Designing a minibinder against a Bacteroidota DUF2141 protein

The target is a DUF2141 domain-containing protein from Bacteroidota, or possibly one domain of it. Its site spans strands and loops, where aromatic and methionine side chains lie among charged ones.

Target sequence: MKIIHSLFLIIFLSVNGFAQKMIATPIGQPQIVYSENGIIVSSQLTECQNLDRDEKMTYNILTLTNNNNVPATLKMRQDSYYNDKCYTCENDEYTFTFNLGASESKQGSCYGDTNPALSVFHSMKDGYYKEVLTDLKMNIVRLN

The binder has 64 residues and meets the site mainly through helices 2 and 3.

Starting sequence: MEEDMTLEEFLALLEKSDGNEDAFRGFLRLLHRQPQVTTEEEREEIQQMFDAFFEYAKEQKKKQ

Backbone model:
């Protein structure tokens, strides 16, 4: 039996009125792309589909983990290469700061709705756009 | 533009770009600079950006 009326209405309004309807489908296995000083970044290639628009894009969804027992403030540089050309090099906008508590993880999302700095565009469905991510170079410095 | 690009500025960039890198750089910039999304209006604006870039991409593919 459903749980009820006011929670049900709030949930339906949130889902139908204010939330994007996304399906995230992992492609292959996650990979560790950075691991130093207890800071770990994994990357999961993910097909992202917006159900309301019939649009598909593929992302590298990053998970950033502070595997230390103390908080960390991190400065992360991302150099993203598309068809072997860097589109983000020498651009300070792609240097990000993260604050993570002990054992805390943060994860990107389809279309960058959450933690957009951890949501790296890879490619479009069926090659609709010519650029495809070919490398992501990452440097992380602990500030504290 | 060093500050946040607005949706209107992005749409104008797409209209004047013909297969050049500026459109893609603008798209990437909007992706990573999206504000914290807390309202339906903000979500719709983000969706308009994706719709616009999808249409731009389809038009560029037709010219190949």
């Amino acid at each position: 039996m459903k749980i009820i009326h006011s929670l049900f209405l709030i949930i339906f309004l949130s889902v139908n009125g204010f939330a994007q309807k996304m399906i995230a489908t992992p492609i292959g296995q996650p990979q560790i792309v950075y691991s130093e000083n207890g800071i770990i970044v994994s990357s999961q290639l993910t097909e992202c589909q917006n159900l309301d628009r019939d649009e598909k894009m593929t992302y590298n969804i990053l998970t950033l983990t502070n595997n230390n027992n103390v908080p960390a403030t991190l400065k992360m540089r991302q150099d993203s290469y598309y068809n072997d050309k860097c589109y983000t090099c020498e651009n300070d906008e792609y240097t990000f700061t993260f604050n993570l508590g002990a054992s805390e993880s943060k994860q990107g999302s389809c279309y960058g709705d959450t933690n957009p700095a951890l949501s790296v565009f890879h490619s479009m469905k069926d090659g609709y756009y010519k650029e495809v991510l070919t490398d992501l170079k990452m440097n992380i410095v602990r500030l504290n | 533009m060093e500050e946040d690009m607005t949706l209107e500025e992005f749409l104008a960039l797409l209209e004047k770009s013909d297969g050049n890198e500026d459109a893609f750089r603008g798209f990437l910039r909007l992706l990573h600079r999206q504000p914290q999304v807390t309202t339906e209006e903000e979500r719709e604006e983000i969706q308009q950006m994706f719709d616009a870039f999808f249409e731009y991409a389809k038009e560029q593919k037709k010219k190949q």

All structures and binding effects here are computed, not measured. Each variant is compared with the parent sequence, the best design up to that point.

1. Problem: Does F27H + Q34M + F53Y + F54Y push predicted affinity up or down? The binder's Phe27, Phe53 and Phe54 lie against a target patch that includes Met57, Phe121 and Met124, while its Gln34 grazes Tyr111 and Pro116. Solution: Sharply down, with no reliable pose. Adding polar groups to a greasy contact is a plausible cause, though no change is tested alone.

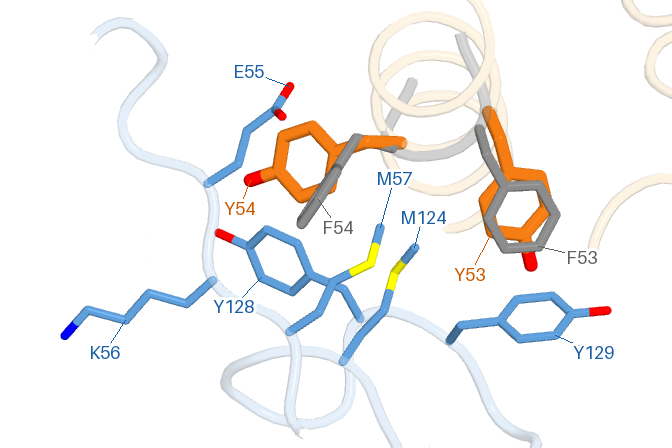
F54Y and F53Y overlaid on the parent's pose near target Met57, Met124 and Tyr129, with old side chains gray, new ones orange and target residues blue. These views use one predicted model apiece and draw its polar contacts as dashes; the text counts only contacts that most of the models share.

2. Problem: Does R33M + R43Y + E44I + F53S damage the interface? The binder's Arg33 has no steady partner, Arg43 touches target Phe18, Glu44 pairs with target Arg53, and Phe53 rests on target Met124 and Tyr129. Solution: Yes, predicted binding suffers badly, and no dependable pose emerges. Serine cannot fill a ring's space, nor isoleucine form a salt bridge, so either loss may contribute.

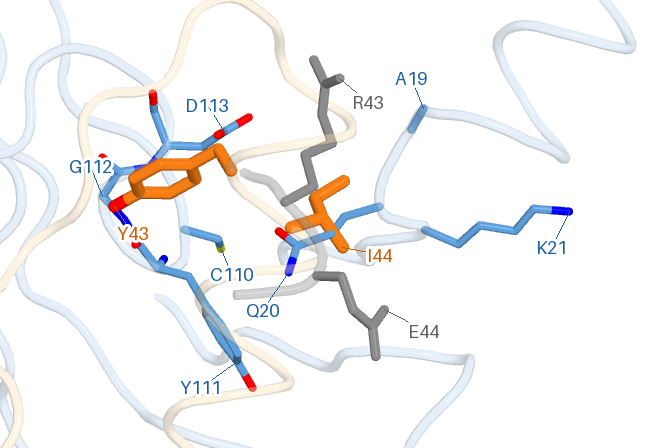
R43Y and E44I overlaid on the parent's pose near target Gln20, Tyr111 and Asp113.

3. Problem: Does the E2D + Q34A + K61A variant gain or lose computed affinity? The binder's Glu2 makes no lasting contact, Gln34 brushes target Tyr111 and Pro116, and Lys61 skims target residues 126 to 128. Solution: Neither; predicted affinity is about the same, and the parent stays. Only Ala61 still grazes the target, at Tyr128. The original side chains probably contribute little.

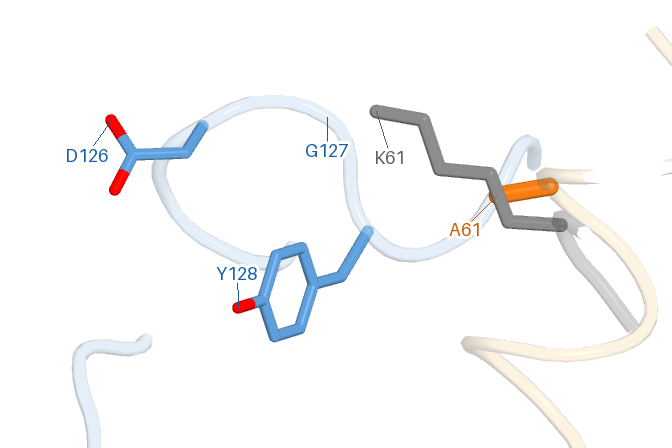
K61A beside target Asp126, Gly127 and Tyr128.

4. Problem: Is F24V expected to be a poorer binder than the parent? Phe24, on helix 2, nestles among the target's Tyr82, Tyr87, Phe121, Tyr129 and Glu131. Solution: Yes, it is predicted to be far poorer, with no trustworthy pose. This single change points to Phe24 as an anchor. Valine is likely too short to span the aromatic cluster, and it also suits helices less well.

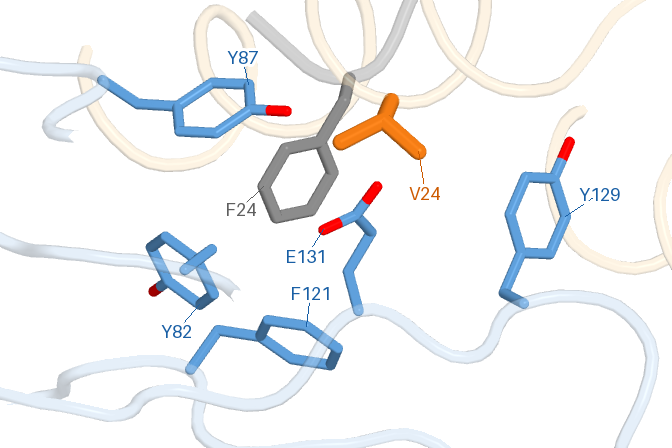
F24V among target Tyr82, Tyr87, Phe121, Tyr129 and Glu131.

5. Problem: Which way does M1N + E21D + H32R + Q47R move modelled affinity? The binder's Met1 grazes target Glu93, and Glu21 pairs with target Lys85. Its His32 lies on target Tyr94 and Phe96, and Gln47 hydrogen-bonds to target Asn50 and Glu55. Solution: Up, by prediction, and this becomes the parent sequence. Arg32 forms a salt bridge with target Glu93, while Asp21 keeps the Lys85 pairing and adds a hydrogen bond to Tyr87. These gains may outweigh placing Arg47 near the target's positive Arg53, but the credit cannot be divided.

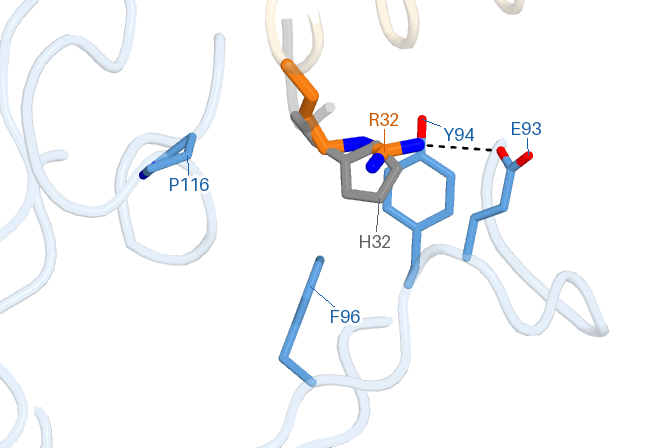
H32R beside target Glu93, Tyr94 and Phe96.

6. Problem: Does R29Y + R32S + D51N + A57E harm the interface? The binder's Arg29 and Arg32 both pair with target Glu93, Asp51 pairs with target Arg53, and Ala57 touches target Tyr129. Solution: Yes, modelled binding falls steeply. Those salt bridges vanish, though Asn51 still hydrogen-bonds to target Arg53. Glu57 reaches the target backbone at Tyr128 and Tyr129, apparently too little to repay the lost charge pairs.

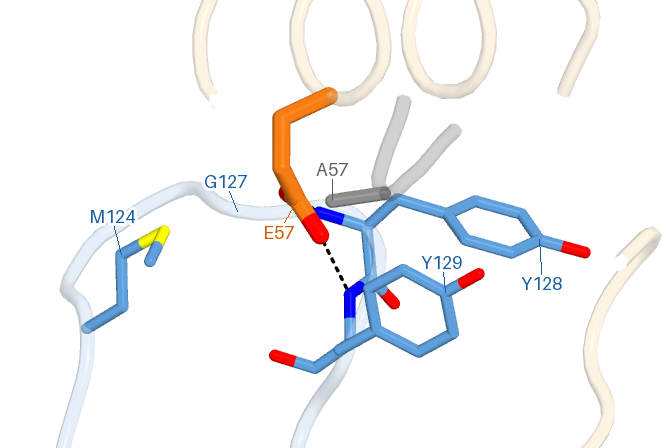
A57E beside target Met124, Gly127, Tyr128 and Tyr129.

7. Problem: Does R29V + F54N + A57E gain or lose computed affinity? The binder's Arg29 bridges to target Glu93, Phe54 covers target Glu55 and Met124, and Ala57 meets target Tyr129. Solution: It is predicted to lose heavily, and its placement is uncertain. Removing a charge pair while making the helix 3 face more polar could explain this.

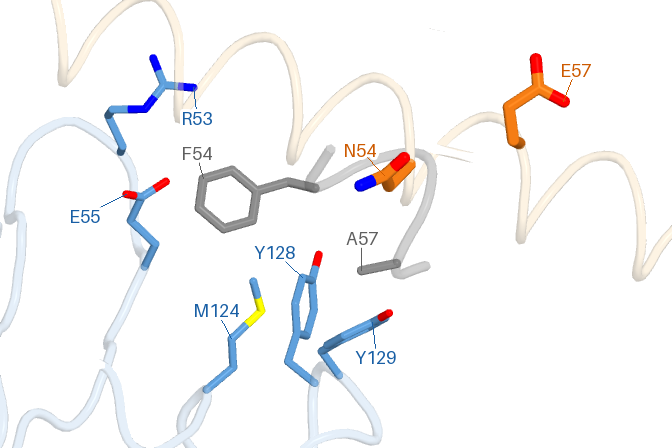
F54N and A57E overlaid on the parent's pose near target Glu55, Met124 and Tyr129.

8. Problem: Is R32W predicted to be a weaker binder than the parent? Arg32, on helix 2, pairs with target Glu93 and leans on Tyr94. Solution: Yes, it is computed to be weaker. Trp32 spreads across the target's Tyr94, Phe96, Pro116 and Ala117, but the salt bridge goes, as does binder Phe27's contact with Met124. Here a complementary charge seems worth more than extra surface.

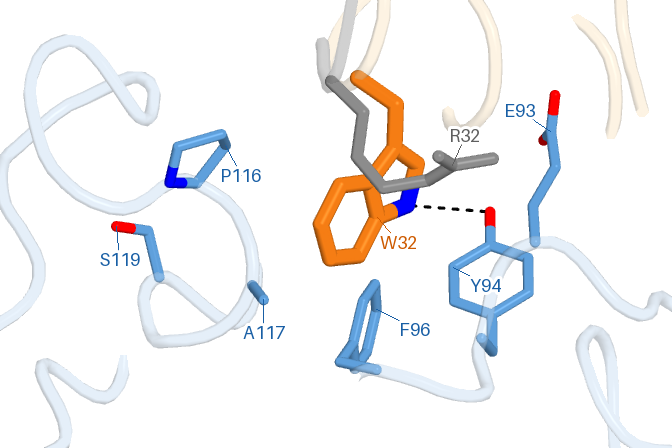
R32W near target Glu93, Tyr94, Phe96 and Pro116.

9. Problem: Does F27Y + R29A + Y56R + A57T send predicted affinity up or down? The binder's Phe27 sits on target Met57, Phe121 and Met124, Arg29 pairs with target Glu93, and Tyr56 and Ala57 border target Tyr129. Solution: Predicted affinity drops greatly, and no convincing pose remains. A hydroxyl in the nonpolar patch and a missing salt bridge are both suspects.

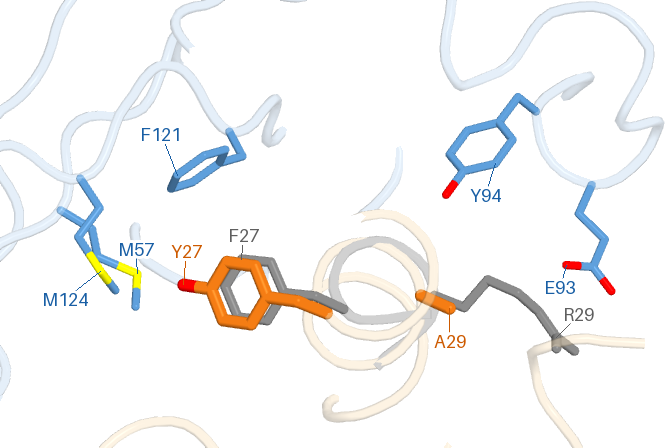
F27Y and R29A near target Met57, Glu93, Phe121 and Met124.

10. Problem: Does N20A + R43K + K61H damage the interface? The binder's Asn20 and Arg43 have no steady partners, and Lys61 only skims target residues 126 to 128. Solution: No, it likely benefits binding in the model, and it becomes the parent. His61 settles against target Tyr128, Ala20 grazes Tyr129, and binder Ala57 regains contact with Met124. A snugger fit along this loop may be the reason, though no change is isolated.

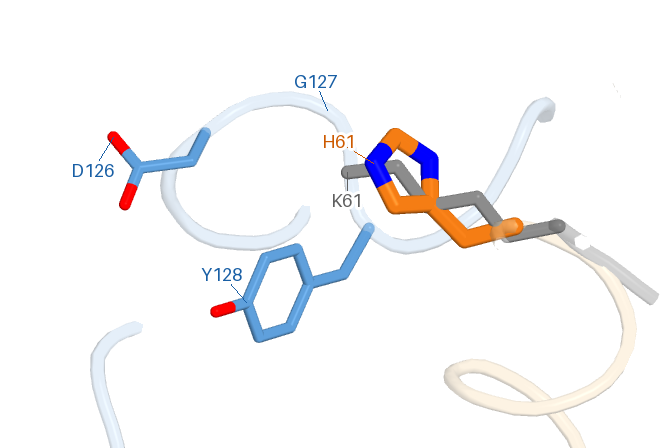
K61H beside target Asp126, Gly127 and Tyr128.

11. Problem: Does D21E + L28F + P35N + F54H gain or lose modelled affinity? On helix 2, Asp21 holds target Lys85 and Tyr87, Leu28 meets Tyr82 and Phe121, and Pro35 touches Gly112, Asp113 and Pro116. On helix 3, Phe54 covers target Glu55, Met57 and Met124. Solution: It loses predicted affinity. Glu21 lets go of the target, Phe28 trades Phe121 for other neighbors, and His54 leaves Met124 for Tyr128 and Tyr129. New hydrogen bonds from Asn35 and His54 apparently fail to compensate.

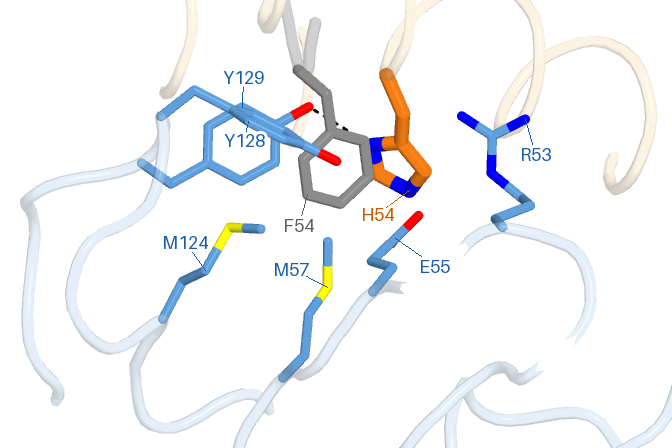
F54H near target Met57, Met124, Tyr128 and Tyr129.

12. Problem: Is F50I expected to be a poorer binder than the parent? Phe50, on helix 3, now only brushes target Arg53. Solution: No, it is predicted to bind better and becomes the parent. Ile50 merely grazes target Glu55, so its own contacts don't explain the gain. Elsewhere, binder Leu31 reaches target Met57 and Gln36 reaches Pro116, suggesting that the smaller side chain lets helix 2 settle differently.

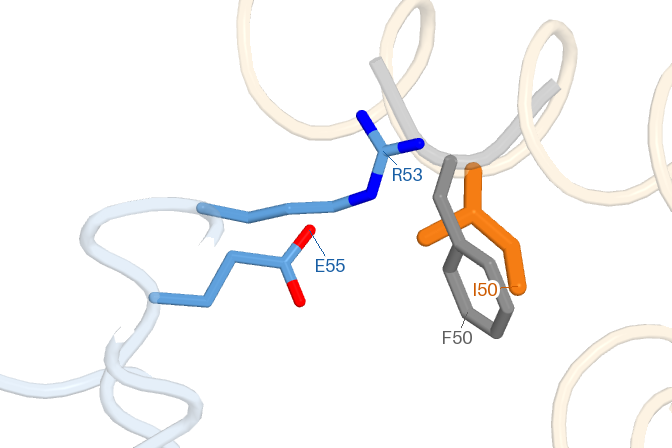
F50I near target Arg53 and Glu55.

13. Problem: Does F24L push computed affinity up or down? The binder's Phe24 still sits among target Tyr82, Tyr87, Phe121, Tyr129 and Glu131. Solution: Down, according to the prediction. Leu24 touches the same residues, although binder Leu31 and Gln36 lose their Met57 and Pro116 contacts. Leucine fills the space better than valine would, but a flat ring probably fits these aromatic neighbors best.

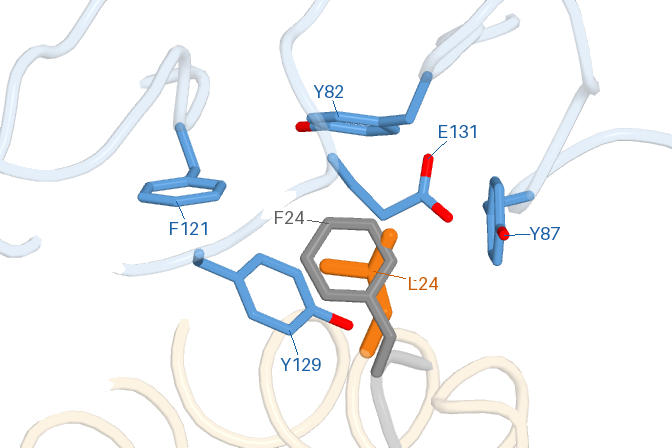
F24L among target Tyr82, Tyr87, Phe121, Tyr129 and Glu131.

14. Problem: Does S17E + D21E + L30A + H61A hurt the interface? The binder's Ser17 and Leu30 make no steady contact, Asp21 engages target Lys85 and Tyr87, and His61 meets Tyr128 and the Gly127 backbone. Solution: No, predicted binding holds, and the parent stays. Glu21 keeps the salt bridge and Ala61 still touches Tyr128. The hydrogen bonds lost at both positions seem dispensable, or are offset by new packing elsewhere.

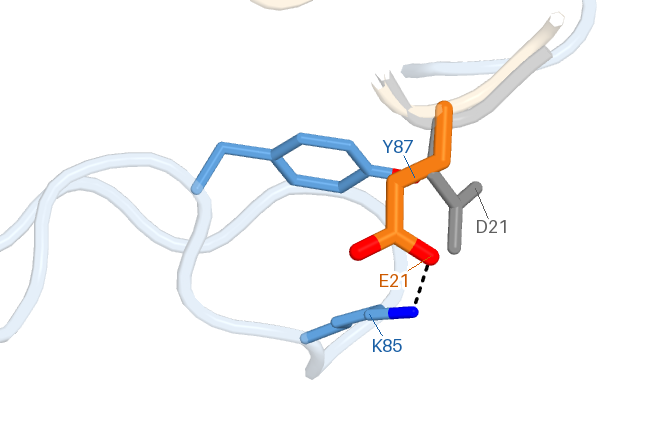
D21E beside target Lys85 and Tyr87.

15. Problem: Does N1Q + E2P + F27V + D51L gain or lose predicted affinity? The binder's Asn1 and Glu2 graze target Glu93, Phe27 rests on Phe121 and Met124, and Asp51 pairs with target Arg53. Solution: It loses a great deal in the model, and the pose shifts. Val27 has no steady partner, Leu51 cannot form the salt bridge, and binder Phe53 and Ala57 slip off Met124. Lost packing and lost charge pairing probably both count.

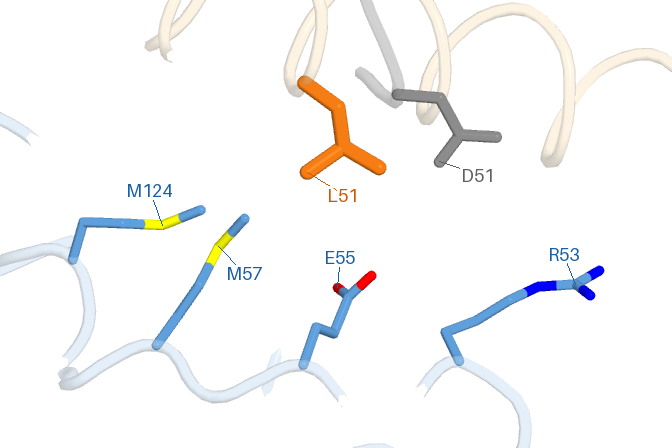
D51L near target Arg53, Glu55, Met57 and Met124.

16. Problem: Is E15A computed to be a weaker binder than the parent? Glu15, on helix 1, has no steady contact with the target. Solution: No, it is predicted to be about equivalent, and the parent stays. Ala15 makes no contact either, as expected for a position away from the interface.

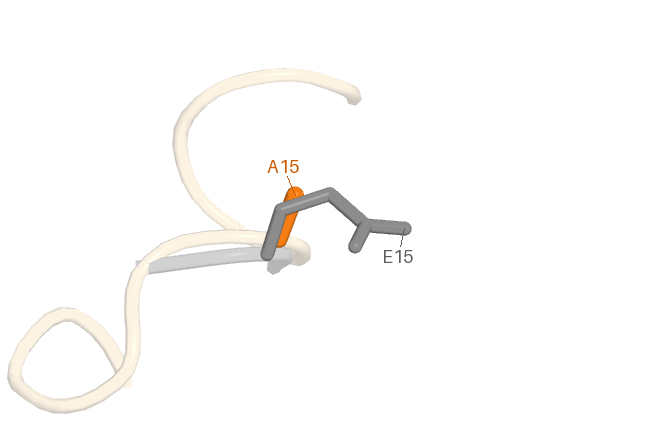
E15A, with no target residue close enough to draw.

17. Problem: Which way does D21I + D51S + F53L + K58I move modelled affinity? The binder's Asp21 and Asp51 pair with target Lys85 and Arg53, Phe53 lies on Met124 and Tyr129, and Lys58 leans on Tyr128. Solution: Far down, by prediction, with no reliable pose. Stripping the acids that face the target's positive residues is a likely contributor, and losing the ring may add to it.

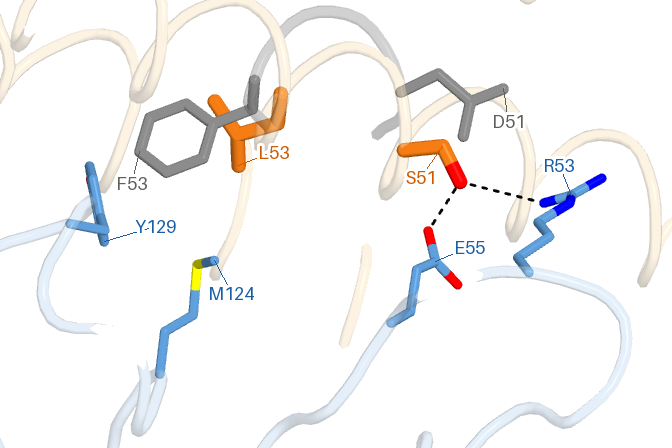
D51S and F53L near target Arg53, Glu55, Met124 and Tyr129.

18. Problem: Does R25D + Q36G + H61Y damage the interface? The binder's Arg25 lies on target Tyr87 near the like-charged Lys85, Gln36 touches Pro116, and His61 meets Gly127 and Tyr128. Solution: Yes, modelled binding suffers severely, and the binder shifts. Asp25 only grazes Tyr87, Gly36 loses contact, and Tyr61 keeps Tyr128 but not the backbone hydrogen bond. Arginine's packing may matter more than its charge mismatch, and glycine may loosen the helix.

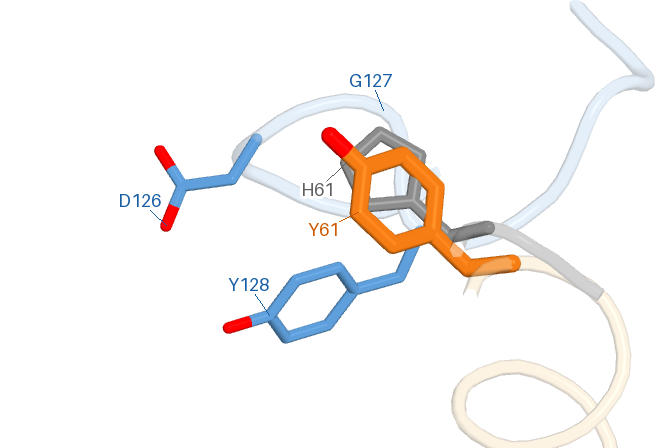
H61Y beside target Asp126, Gly127 and Tyr128.

The best design is variant 12, carrying M1N + N20A + E21D + H32R + R43K + Q47R + F50I + K61H. It is predicted to bind far better than the start, with a confidently modelled interface.

Final sequence: NEEDMTLEEFLALLEKSDGADDAFRGFLRLLRRQPQVTTEEEKEEIRQMIDAFFEYAKEQHKKQ

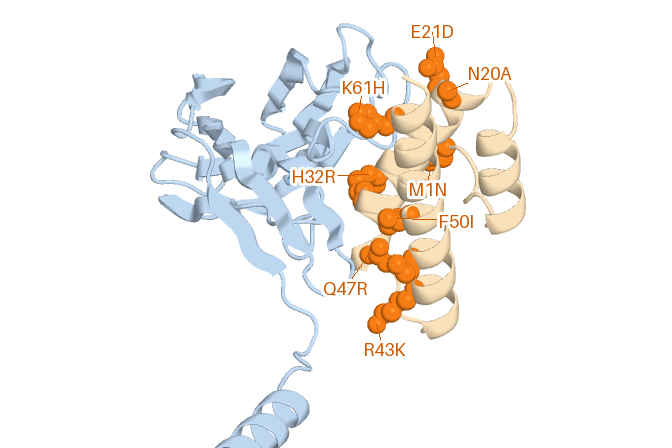
The final complex, with the target pale blue, the binder pale orange and side chains that differ from the start as orange spheres.

The predictions favor a nonpolar center, anchored by binder Phe24 in the target's aromatic cluster, where both valine and leucine fall short. The binder's Phe27, Leu28, Leu31, Phe53, Phe54 and Ala57 cover the surface around target Met57, Phe121, Met124 and Tyr129. Variants that alter the phenylalanines at 27, 53 or 54 all fare worse, although always with other changes present.

Around that center, the predictions favor matched charges: an acid at binder position 21 for target Lys85, aspartate at 51 for target Arg53, and arginines at 29 and 32 for target Glu93. Isoleucine is preferred over phenylalanine at binder position 50, while 15 and 61 tolerate alanine. The changes to avoid are those that shrink the central rings, make them polar, or trade a salt bridge for bulk.